The starting design was a 63-residue minibinder with three helices, and its target was a transposase from Thermoprotei, possibly a single domain of that protein. The calculation could not place the binder on the target with any confidence. Every structure here was computed, and every judgment about binding came from a predicted assessment of the interface, not from an experiment.

Target sequence: MKRTNVVKLIIDKNTHEKLKELAVVTAKCWNEVNWLRMQQYKKGKRVNFAKTEKEVYEKYKHVLKVNAQQVARKNAEDWRSFFSLIEEKKEGKLPK

Starting binder sequence: MEKLLKRVKSLVKRIKNPEVKEYGEQMYKNIKEIAEDEDLSEEEKLIFGTMMLTGFLEQFPNQ

Predicted structure:
């Protein structure tokens, strides 16, 4: 019987298309929060993670809802890694 | 930076989905603006450009 496979394919395709659309908007949100944080870093070598998370949440909440916050938090993890690497380089703790 | 920009441009050229490609082109433009920023060191430019590319690949891992 092929009926079950046809139903799964149709549902998966619709879900796939919606996920692709959300992925594009999610990537735009990530890029924007990263750009905001880079501007703060360029100005004062500091990043206000809570403020920038709120800014992109307010902009994207109607499309992404809580995903906008998740995006900003994942970007913050990348920034924490960046700051840790910079600190290790300044202190000479990186292995040869 | 020229190597990173060339790599990003080649990646974006290979994207088939028009909406993903449009985002990739915007990412390329943003990385190019970073590369032209005189207030950033070359190391900072590379790190920021790589962060942007990494974020893109995390969203579209099969690109």
């Amino acid at each position: 019987m092929k009926r079950t496979n046809v139903v799964k394919l149709i549902i998966d395709k619709n879900t796939h298309e919606k996920l692709k659309e959300l992925a594009v908007v999610t990537a735009k949100c990530w890029n924007e929060v990263n750009w905001l944080r880079m501007q703060q870093y360029k100005k004062g070598k500091r990043v206000n993670f809570a403020k920038t998370e709120k800014e992109v949440y307010e902009k994207y909440k109607h499309v992404l809802k809580v995903n906008a916050q998740q995006v900003a938090r994942k970007n913050a993890e990348d920034w924490r890694s960046f700051f840790s690497l910079i600190e290790e380089k300044k202190e000479g703790k990186l292995p040869k | 930076m020229e190597k990173l920009l060339k790599r990003v441009k080649s990646l974006v050229k290979r994207i088939k989905n028009p909406e993903v490609k449009e985002y990739g082109e915007q990412m390329y433009k943003n990385i190019k603006e970073i590369a032209e920023d005189e207030d950033l060191s070359e190391e900072e430019k590379l790190i920021f450009g790589t962060m942007m590319l990494t974020g893109f690949l995390e969203q579209f891992p099969n690109q």

Each mutant was made from, and compared with, the best design up to that point, called the working design. Substitutions always refer to the binder.

## Mutant 1: E19D/N30A/E58R

Glu19 and Asn30 lay in the binder's second helix and Glu58 in its third, none with a known partner on the target. Shortening the first two and reversing the charge of the third left predicted affinity about the same. The mutant also lacked a reliable pose, and the starting design was kept.

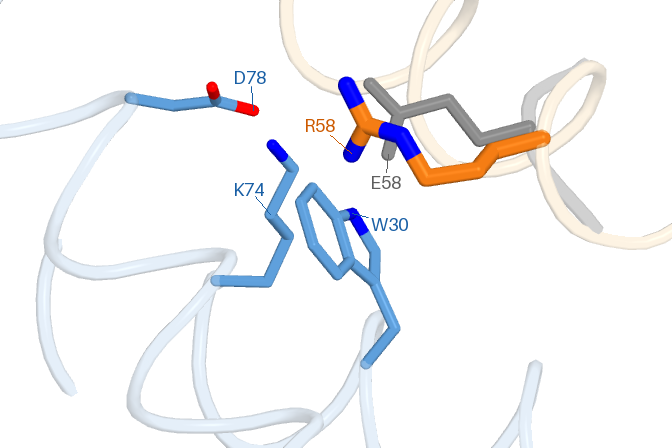
E58R near target Trp30, Lys74 and Asp78, with the old side chain in gray, the new one in orange and target residues in blue. Only one of the repeated predictions is pictured each time, with dashes for its possible hydrogen bonds; the text goes by what most predictions agree on, which may be fewer bonds.

## Mutant 2: L40E/E44W/F48I

These substitutions changed Leu40, in the loop before the third helix, and Glu44 and Phe48 within that helix, none of which had established contacts. Predicted affinity decreased. With neither design placed reliably, no particular interaction could be blamed.

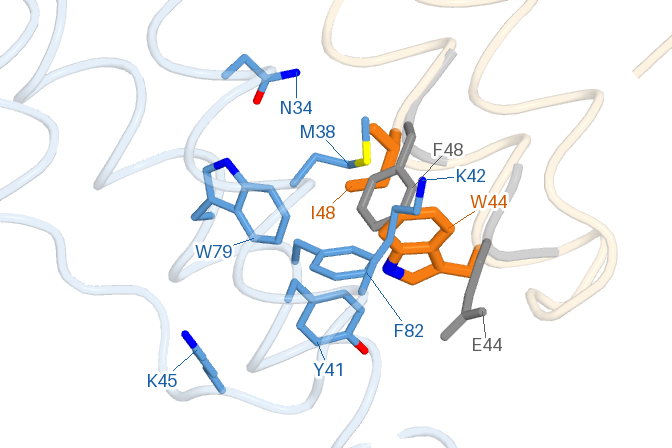
F48I and E44W near target Met38, Tyr41, Lys45, Trp79 and Phe82.

## Mutant 3: T50K

Thr50, in the third helix and without a known partner, became a long, positively charged lysine. The calculation strongly favored this mutant, which became the working design.

The binder now had a defined pose, with its second and third helices against a largely helical face of the target. Yet Lys50 made no consistent contact with the target, so direct interactions did not explain the gain. It may have acted indirectly, through the binder's own structure or by discouraging competing orientations.

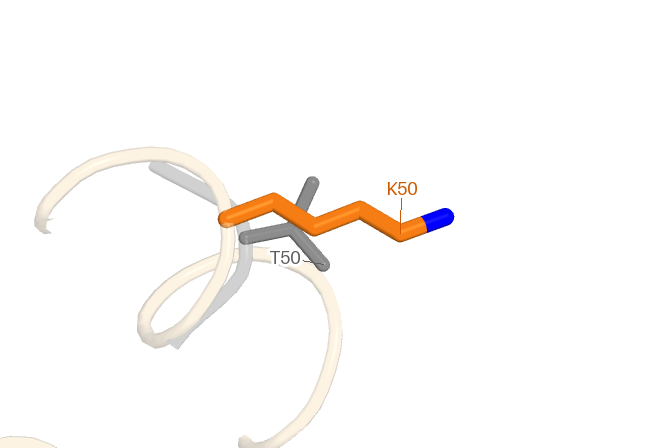
T50K, with no target residue close enough to be drawn.

## Mutant 4: L40F/E44F/F48E

In the working design, binder Leu40 grazed target Lys42. Glu44 formed a hydrogen bond with target Tyr41 and a salt bridge with Lys45, and lay against Tyr41 and Phe82. Phe48 sat among target Met38, Tyr41, Trp79 and Phe82.

Predicted affinity decreased sharply, and the pose became uncertain. A likely cause was the exchange of chemistry at positions 44 and 48, which took an acid away from a lysine and put another into a hydrophobic patch, where shedding water is costly.

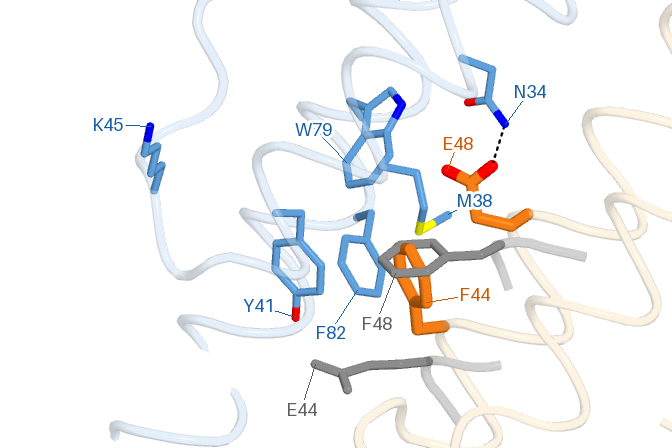
F48E and E44F beside target Met38, Tyr41, Lys45, Trp79 and Phe82.

## Mutant 5: E33D/D37H/L40F

Binder Glu33, in the second helix, rested on target Trp35. In the following loop, Asp37 formed a salt bridge with target Lys42, which Leu40 touched lightly. The mutant was strongly disfavored by the calculation and could not be placed reliably. Histidine cannot supply the negative charge that paired with Lys42, although either of the other substitutions may also have contributed.

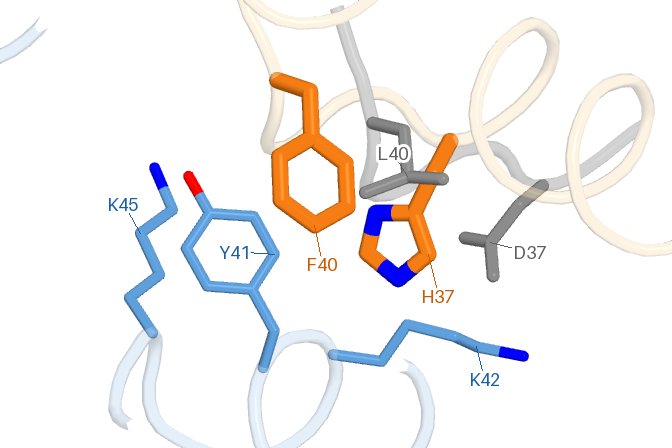
L40F and D37H near target Tyr41, Lys42 and Lys45.

## Mutant 6: E44D/F48D/Q59L

Aspartate replaced both Glu44, the partner of target Tyr41 and Lys45, and Phe48, in the hydrophobic patch. Leucine replaced Gln59, which lay on target Ala23, Thr26 and Ala27 at the far end of the third helix. A large decrease in predicted affinity followed, with no dependable pose. A small, charged side chain seemed a poor replacement for the Phe48 ring, but the three effects could not be separated.

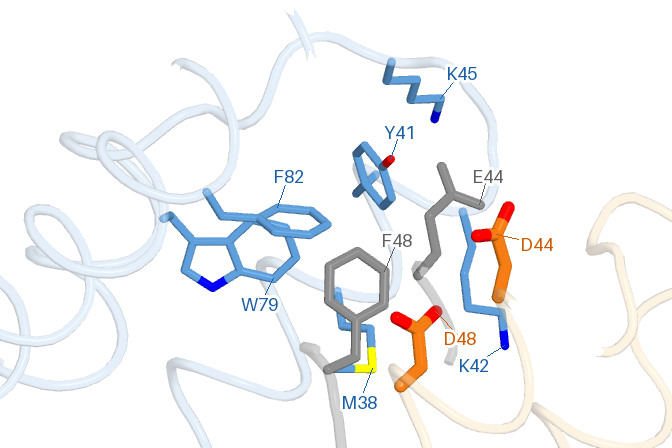
F48D and E44D beside target Met38, Tyr41, Lys45, Trp79 and Phe82.

## Mutant 7: E44D

This substitution kept the charge at binder position 44 but removed one methylene group from the side chain that reached target Tyr41, Lys45 and Phe82. Predicted affinity decreased greatly, and confidence in the pose was lost. Negative charge alone was therefore insufficient, and the reach of glutamate probably mattered. The result also showed that E44D could by itself have sunk mutant 6.

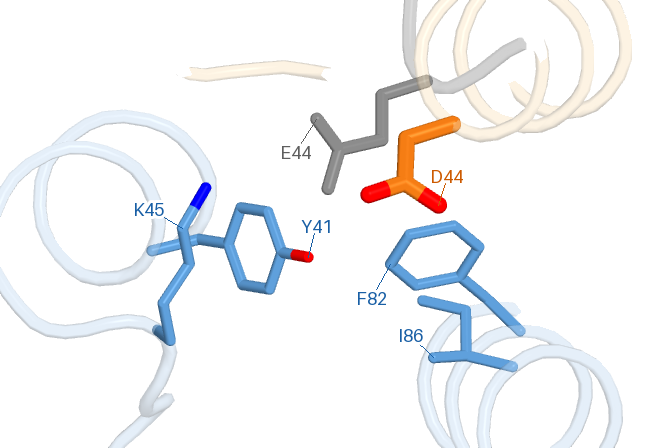
E44D beside target Tyr41, Lys45 and Phe82.

## Mutant 8: E19D/E33M/I34H

All three positions lay in the binder's second helix. Glu19 brushed target Val24 and Lys28, Glu33 lay on Trp35, and Ile34 on Trp35 and Met38. The calculation strongly disfavored the combination.

Met33 still met Trp35, but His34 kept only Met38 and Asp19 had no steady partner. Binder Asn30 left Trp35, Met52 left target Asn31, and Met51 lost a backbone hydrogen bond to target Trp30. Binder Glu58 also came close to the like charge of target Asp78. These scattered changes suggested that the whole binder had shifted unfavorably.

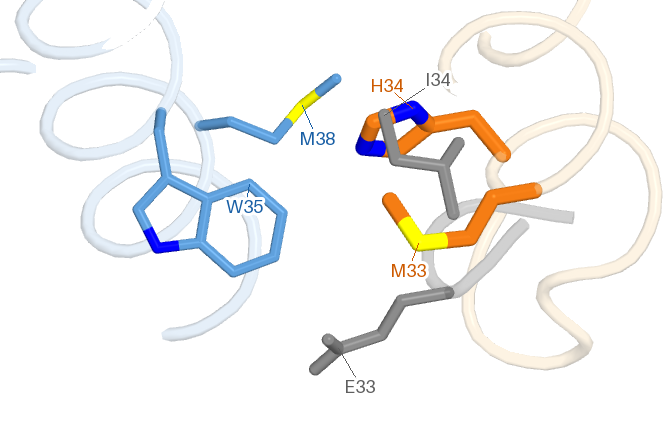
I34H and E33M beside target Trp35 and Met38.

## Mutant 9: F48M/Q59I

Binder Phe48, in the hydrophobic patch, became a flexible methionine, and Gln59, over target Ala23, Thr26 and Ala27, became isoleucine. Predicted affinity decreased by a wide margin.

Ile59 kept the neighbors of the glutamine, whereas Met48 held Met38, Tyr41 and Phe82 but missed Trp79. New contacts from binder Asp39 and Phe60 came alongside losses at Ile34, Met51 and Met52. Incomplete filling of the patch was the more plausible cause, though it was not tested alone.

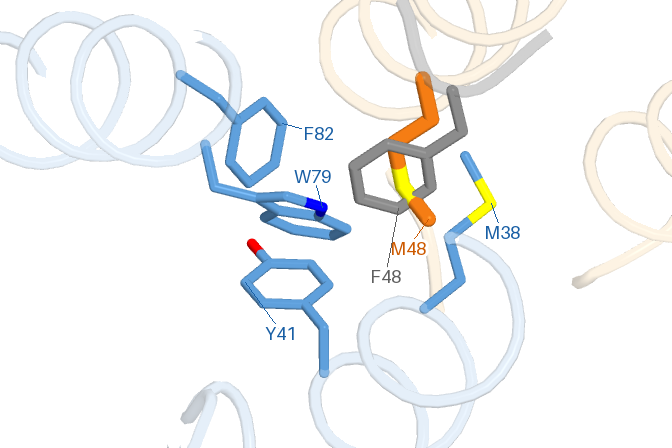
F48M among target Met38, Tyr41, Trp79 and Phe82.

## Mutant 10: Y23H/E44S

Binder Tyr23, in the second helix, lay against target Ala27, Lys28 and Asn31 and hydrogen-bonded to the Ala27 backbone. Glu44 engaged Tyr41, Lys45 and Phe82. With smaller residues at both positions, the mutant was heavily disfavored and had no reliable pose. Serine lacks both the length and the charge of glutamate, which may have been enough to account for the loss, leaving the effect of His23 unknown.

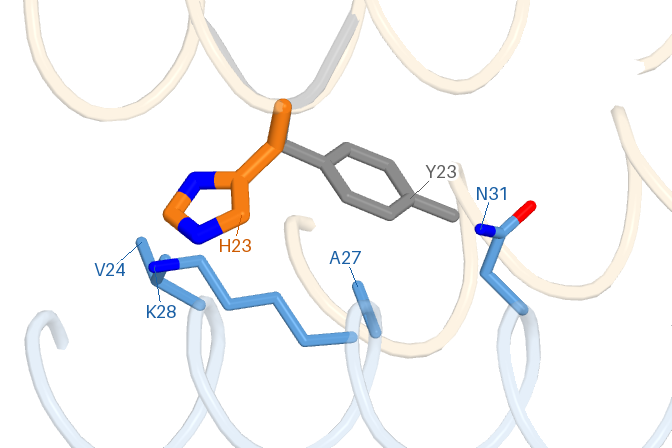
Y23H laid onto the earlier design's pose, beside target Val24, Ala27, Lys28 and Asn31.

## Mutant 11: E19D/M51Y/Q59V

Binder Met51, midway along the third helix, lay on target Asn34, Asp78 and Trp79 and made a backbone hydrogen bond to Trp30. It was changed together with the lightly engaged Glu19 and with Gln59, over target Ala23, Thr26 and Ala27. Predicted affinity decreased steeply, and no trustworthy pose remained. A rigid tyrosine may not have fitted where methionine could bend, but the other substitutions could not be excluded.

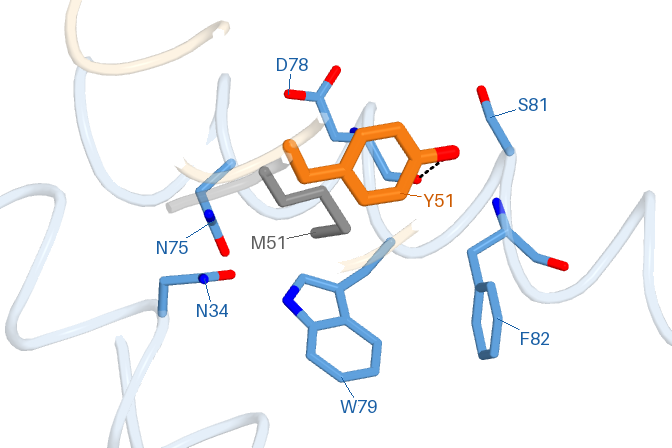
M51Y near target Asn34, Asp78, Trp79 and Phe82.

## Mutant 12: Y23W/Q26L/E43Q

Binder Tyr23, against target Ala27, Lys28 and Asn31, was enlarged, and Gln26, which had no regular partner, was made hydrophobic. Glu43, in the third helix and paired with target Lys89, was neutralized. The calculation strongly disfavored this mutant and could not settle its position. Losing the charge that faced Lys89, or crowding by tryptophan, could have been responsible.

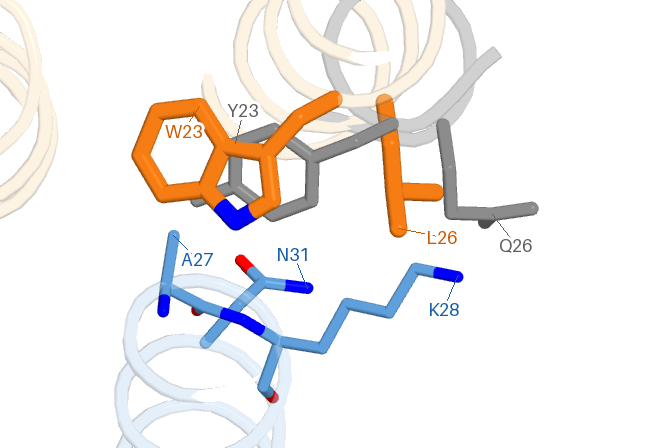
Y23W and Q26L near target Ala27, Lys28 and Asn31.

## Mutant 13: E19L/E33D/F48I

The substituted binder residues were Glu19, at the edge of target Val24 and Lys28, Glu33, on Trp35, and Phe48, in the hydrophobic patch. The result was a large decrease in predicted affinity.

Leu19 settled on Val24, but Asp33 only skimmed Trp35 and Ile48 did not reach Met38. Binder Tyr23 gave up target Ala27 and Asn31 for Val24 and a hydrogen bond to Lys28. Isoleucine, like methionine, appeared to cover only part of the surface that phenylalanine spanned.

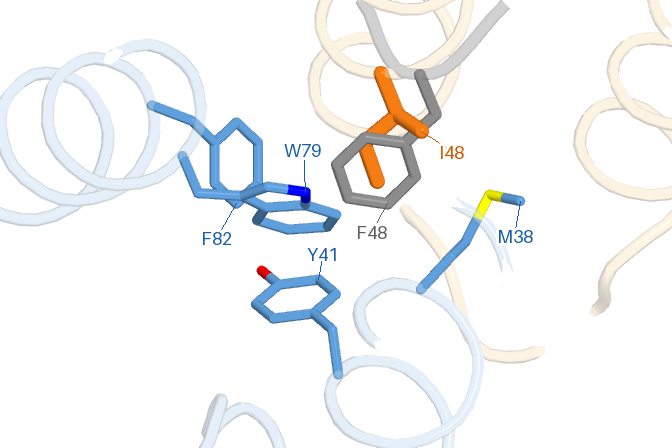
F48I among target Met38, Tyr41, Trp79 and Phe82.

## Mutant 14: F48V/F60I

Two binder phenylalanines became branched aliphatic residues: Phe48 in the hydrophobic patch, and Phe60, which followed the third helix and lay on target Ala23 and Val24. This pair was strongly disfavored by the calculation.

Val48 retained only Met38 and Phe82, and Ile60 made glancing contact with Ala23 and Ala27. Binder Tyr23 again moved off Ala27. The smaller side chains probably left both sites underfilled.

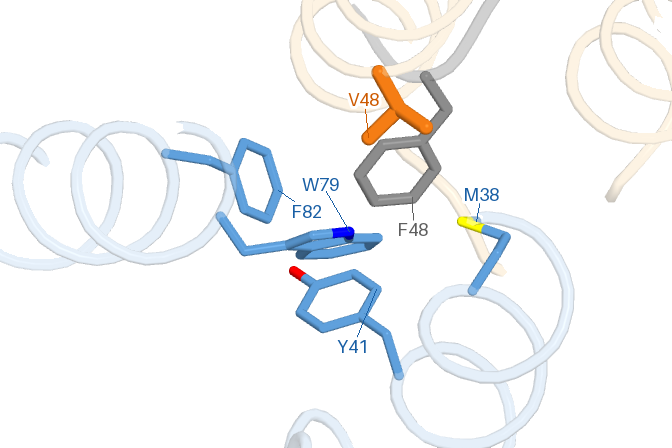
F48V among target Met38, Tyr41, Trp79 and Phe82.

## Mutant 15: N17D/M52Q/G55A

Binder Asn17, in the loop before the second helix, lightly touched target Lys20. In the third helix, Met52 lay across target Asn31, Asn34, Trp35 and Met38, and Gly55 only just met Ala27 and Trp30. Predicted affinity increased, and this mutant became the working design.

Asp17 lay against Lys20 and formed a salt bridge with it, Ala55 rested on Trp30, and binder Phe60 gained Ala27. Gln52 made only light contacts, and binder Asn30, Glu33 and Ile34 all left Trp35. The new charge pair and the alanine, which also suits a helix better than glycine, may have outweighed those losses, but no substitution could be credited individually.

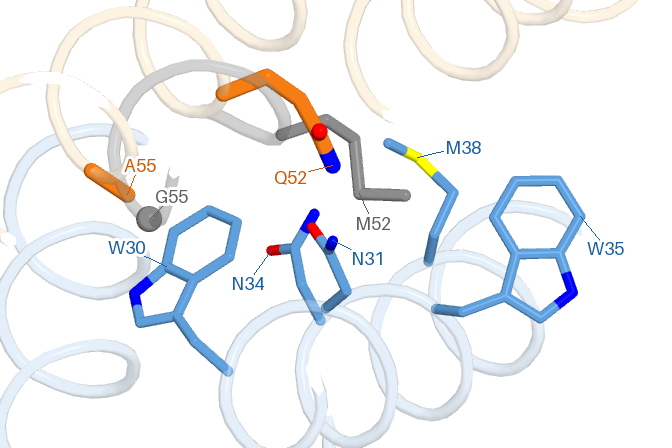
M52Q and G55A beside target Trp30, Asn31, Asn34, Trp35 and Met38.

## Mutant 16: E44D

Binder Glu44, still engaged with target Tyr41, Lys45 and Phe82, was shortened in the new working design. Predicted affinity decreased sharply. This time the pose survived, and Asp44 kept the hydrogen bond to Tyr41 and the contact with Phe82. It lost the salt bridge to Lys45 and the packing against Tyr41, supporting the inference that aspartate was too short to serve all these partners.

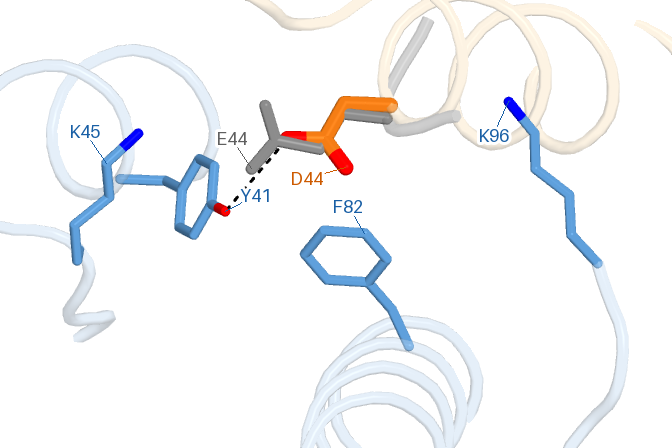
E44D beside target Tyr41, Lys45 and Phe82.

## Mutant 17: T54K

Thr54, a third-helix residue with no persistent target contact, was replaced by lysine. Predicted affinity was essentially unchanged, and the working design was retained. Lys54 did form a salt bridge with target Asp78. The attraction may have been offset by the cost of ordering a flexible side chain and drawing both charges away from water.

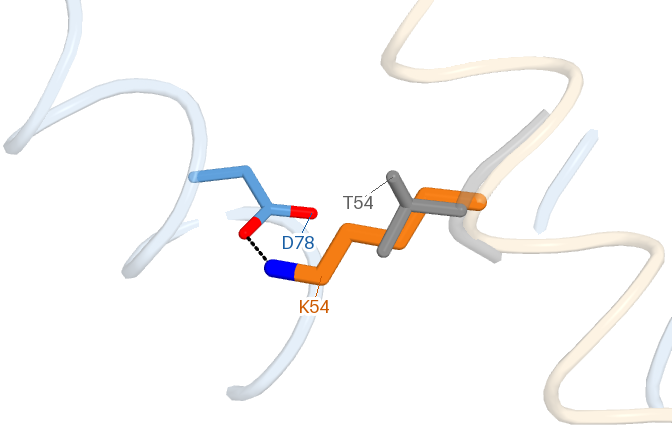
T54K beside target Asp78.

## Mutant 18: E25Q/Q59I

Binder Glu25, in the second helix, had no lasting contact with the target, and Gln59 now rested only on Ala27. The calculation favored the double substitution, and it was carried forward as the working design.

Gln25 remained without a partner, while Ile59 covered target Ala23, Thr26 and Ala27. A compact hydrophobic side chain plausibly suited these small residues, although E25Q might have helped indirectly. Q59I had also been present in mutant 9, so the loss there probably arose from F48M or from the different background.

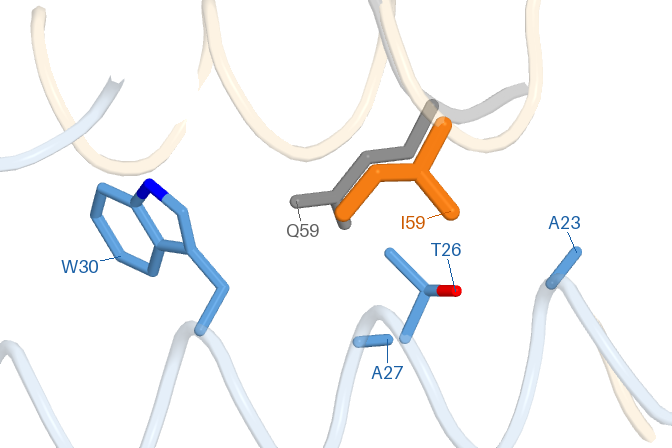
Q59I beside target Ala23, Thr26, Ala27 and Trp30.

## Mutant 19: D17W/I59F

Aromatic residues replaced binder Asp17, paired with target Lys20, and Ile59, on Ala23, Thr26 and Ala27. Predicted affinity decreased.

Trp17 lay against Lys20 but could not form a salt bridge, and binder Glu19 lost its own bridge to that lysine. Phe59 and Phe60 both lost Ala27, and Gln52 came off target Trp30. New contacts from binder Tyr23 to Asn31 and from binder Asn30 to Trp35 evidently did not compensate. Both lost charge pairing and a poorer fit at position 59 may have contributed.

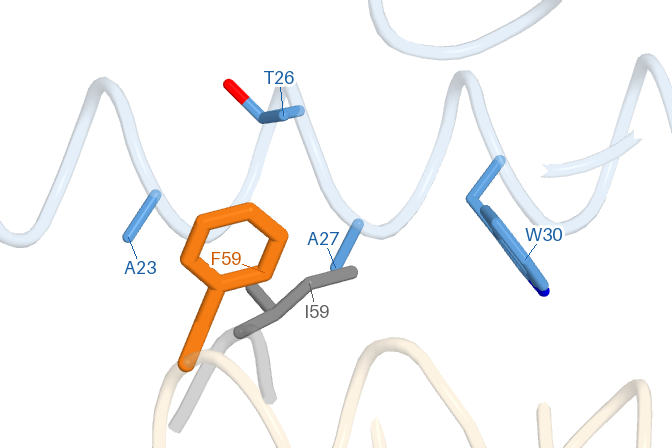
I59F beside target Ala23, Thr26, Ala27 and Trp30.

## The final design

The best design was mutant 18, which differed from the start by N17D/E25Q/T50K/M52Q/G55A/Q59I. Its predicted affinity was far greater than that of the starting design, and its interface was modelled with confidence.

Final binder sequence: MEKLLKRVKSLVKRIKDPEVKEYGQQMYKNIKEIAEDEDLSEEEKLIFGKMQLTAFLEIFPNQ

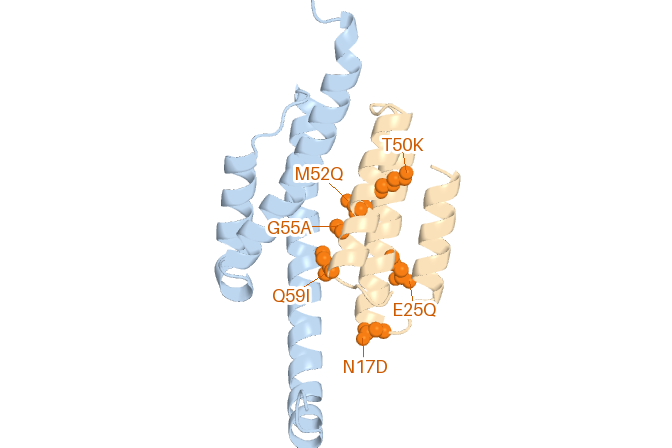
The final complex, with the target in pale blue, the binder in pale orange and the side chains that differ from the start as orange spheres.

## What the predictions favored

The binder's third helix carried most of the interface. The predictions favored phenylalanine at position 48, spanning target Met38, Tyr41, Trp79 and Phe82, with Ile47 on Phe82 and a flexible Met51 on Asp78 and Trp79. Every mutant that replaced Phe48 was disfavored, although each carried other substitutions. Farther along, the favored design placed Gln52 and a small Ala55 against target Trp30, and hydrophobic Ile59 and Phe60 over the small residues around Ala23 and Ala27. Tyr23, from the second helix, covered target Ala27 and Lys28.

Around these contacts, acidic binder residues met target lysines: Asp17 and Glu19 with Lys20, Asp37 with Lys42, Glu43 with Lys89, Glu44 with Lys45, and Glu58 with Lys74. The clearest requirement was the full length of glutamate at position 44. Lysine was also strongly favored over threonine at position 50, for reasons the contacts did not reveal.

The predictions argued against shortening Glu44 and, less conclusively, against shrinking or charging position 48, removing acids that faced lysines, or introducing bulky rings at positions 51 and 59. An extra salt bridge, as at position 54, did not in itself increase predicted affinity.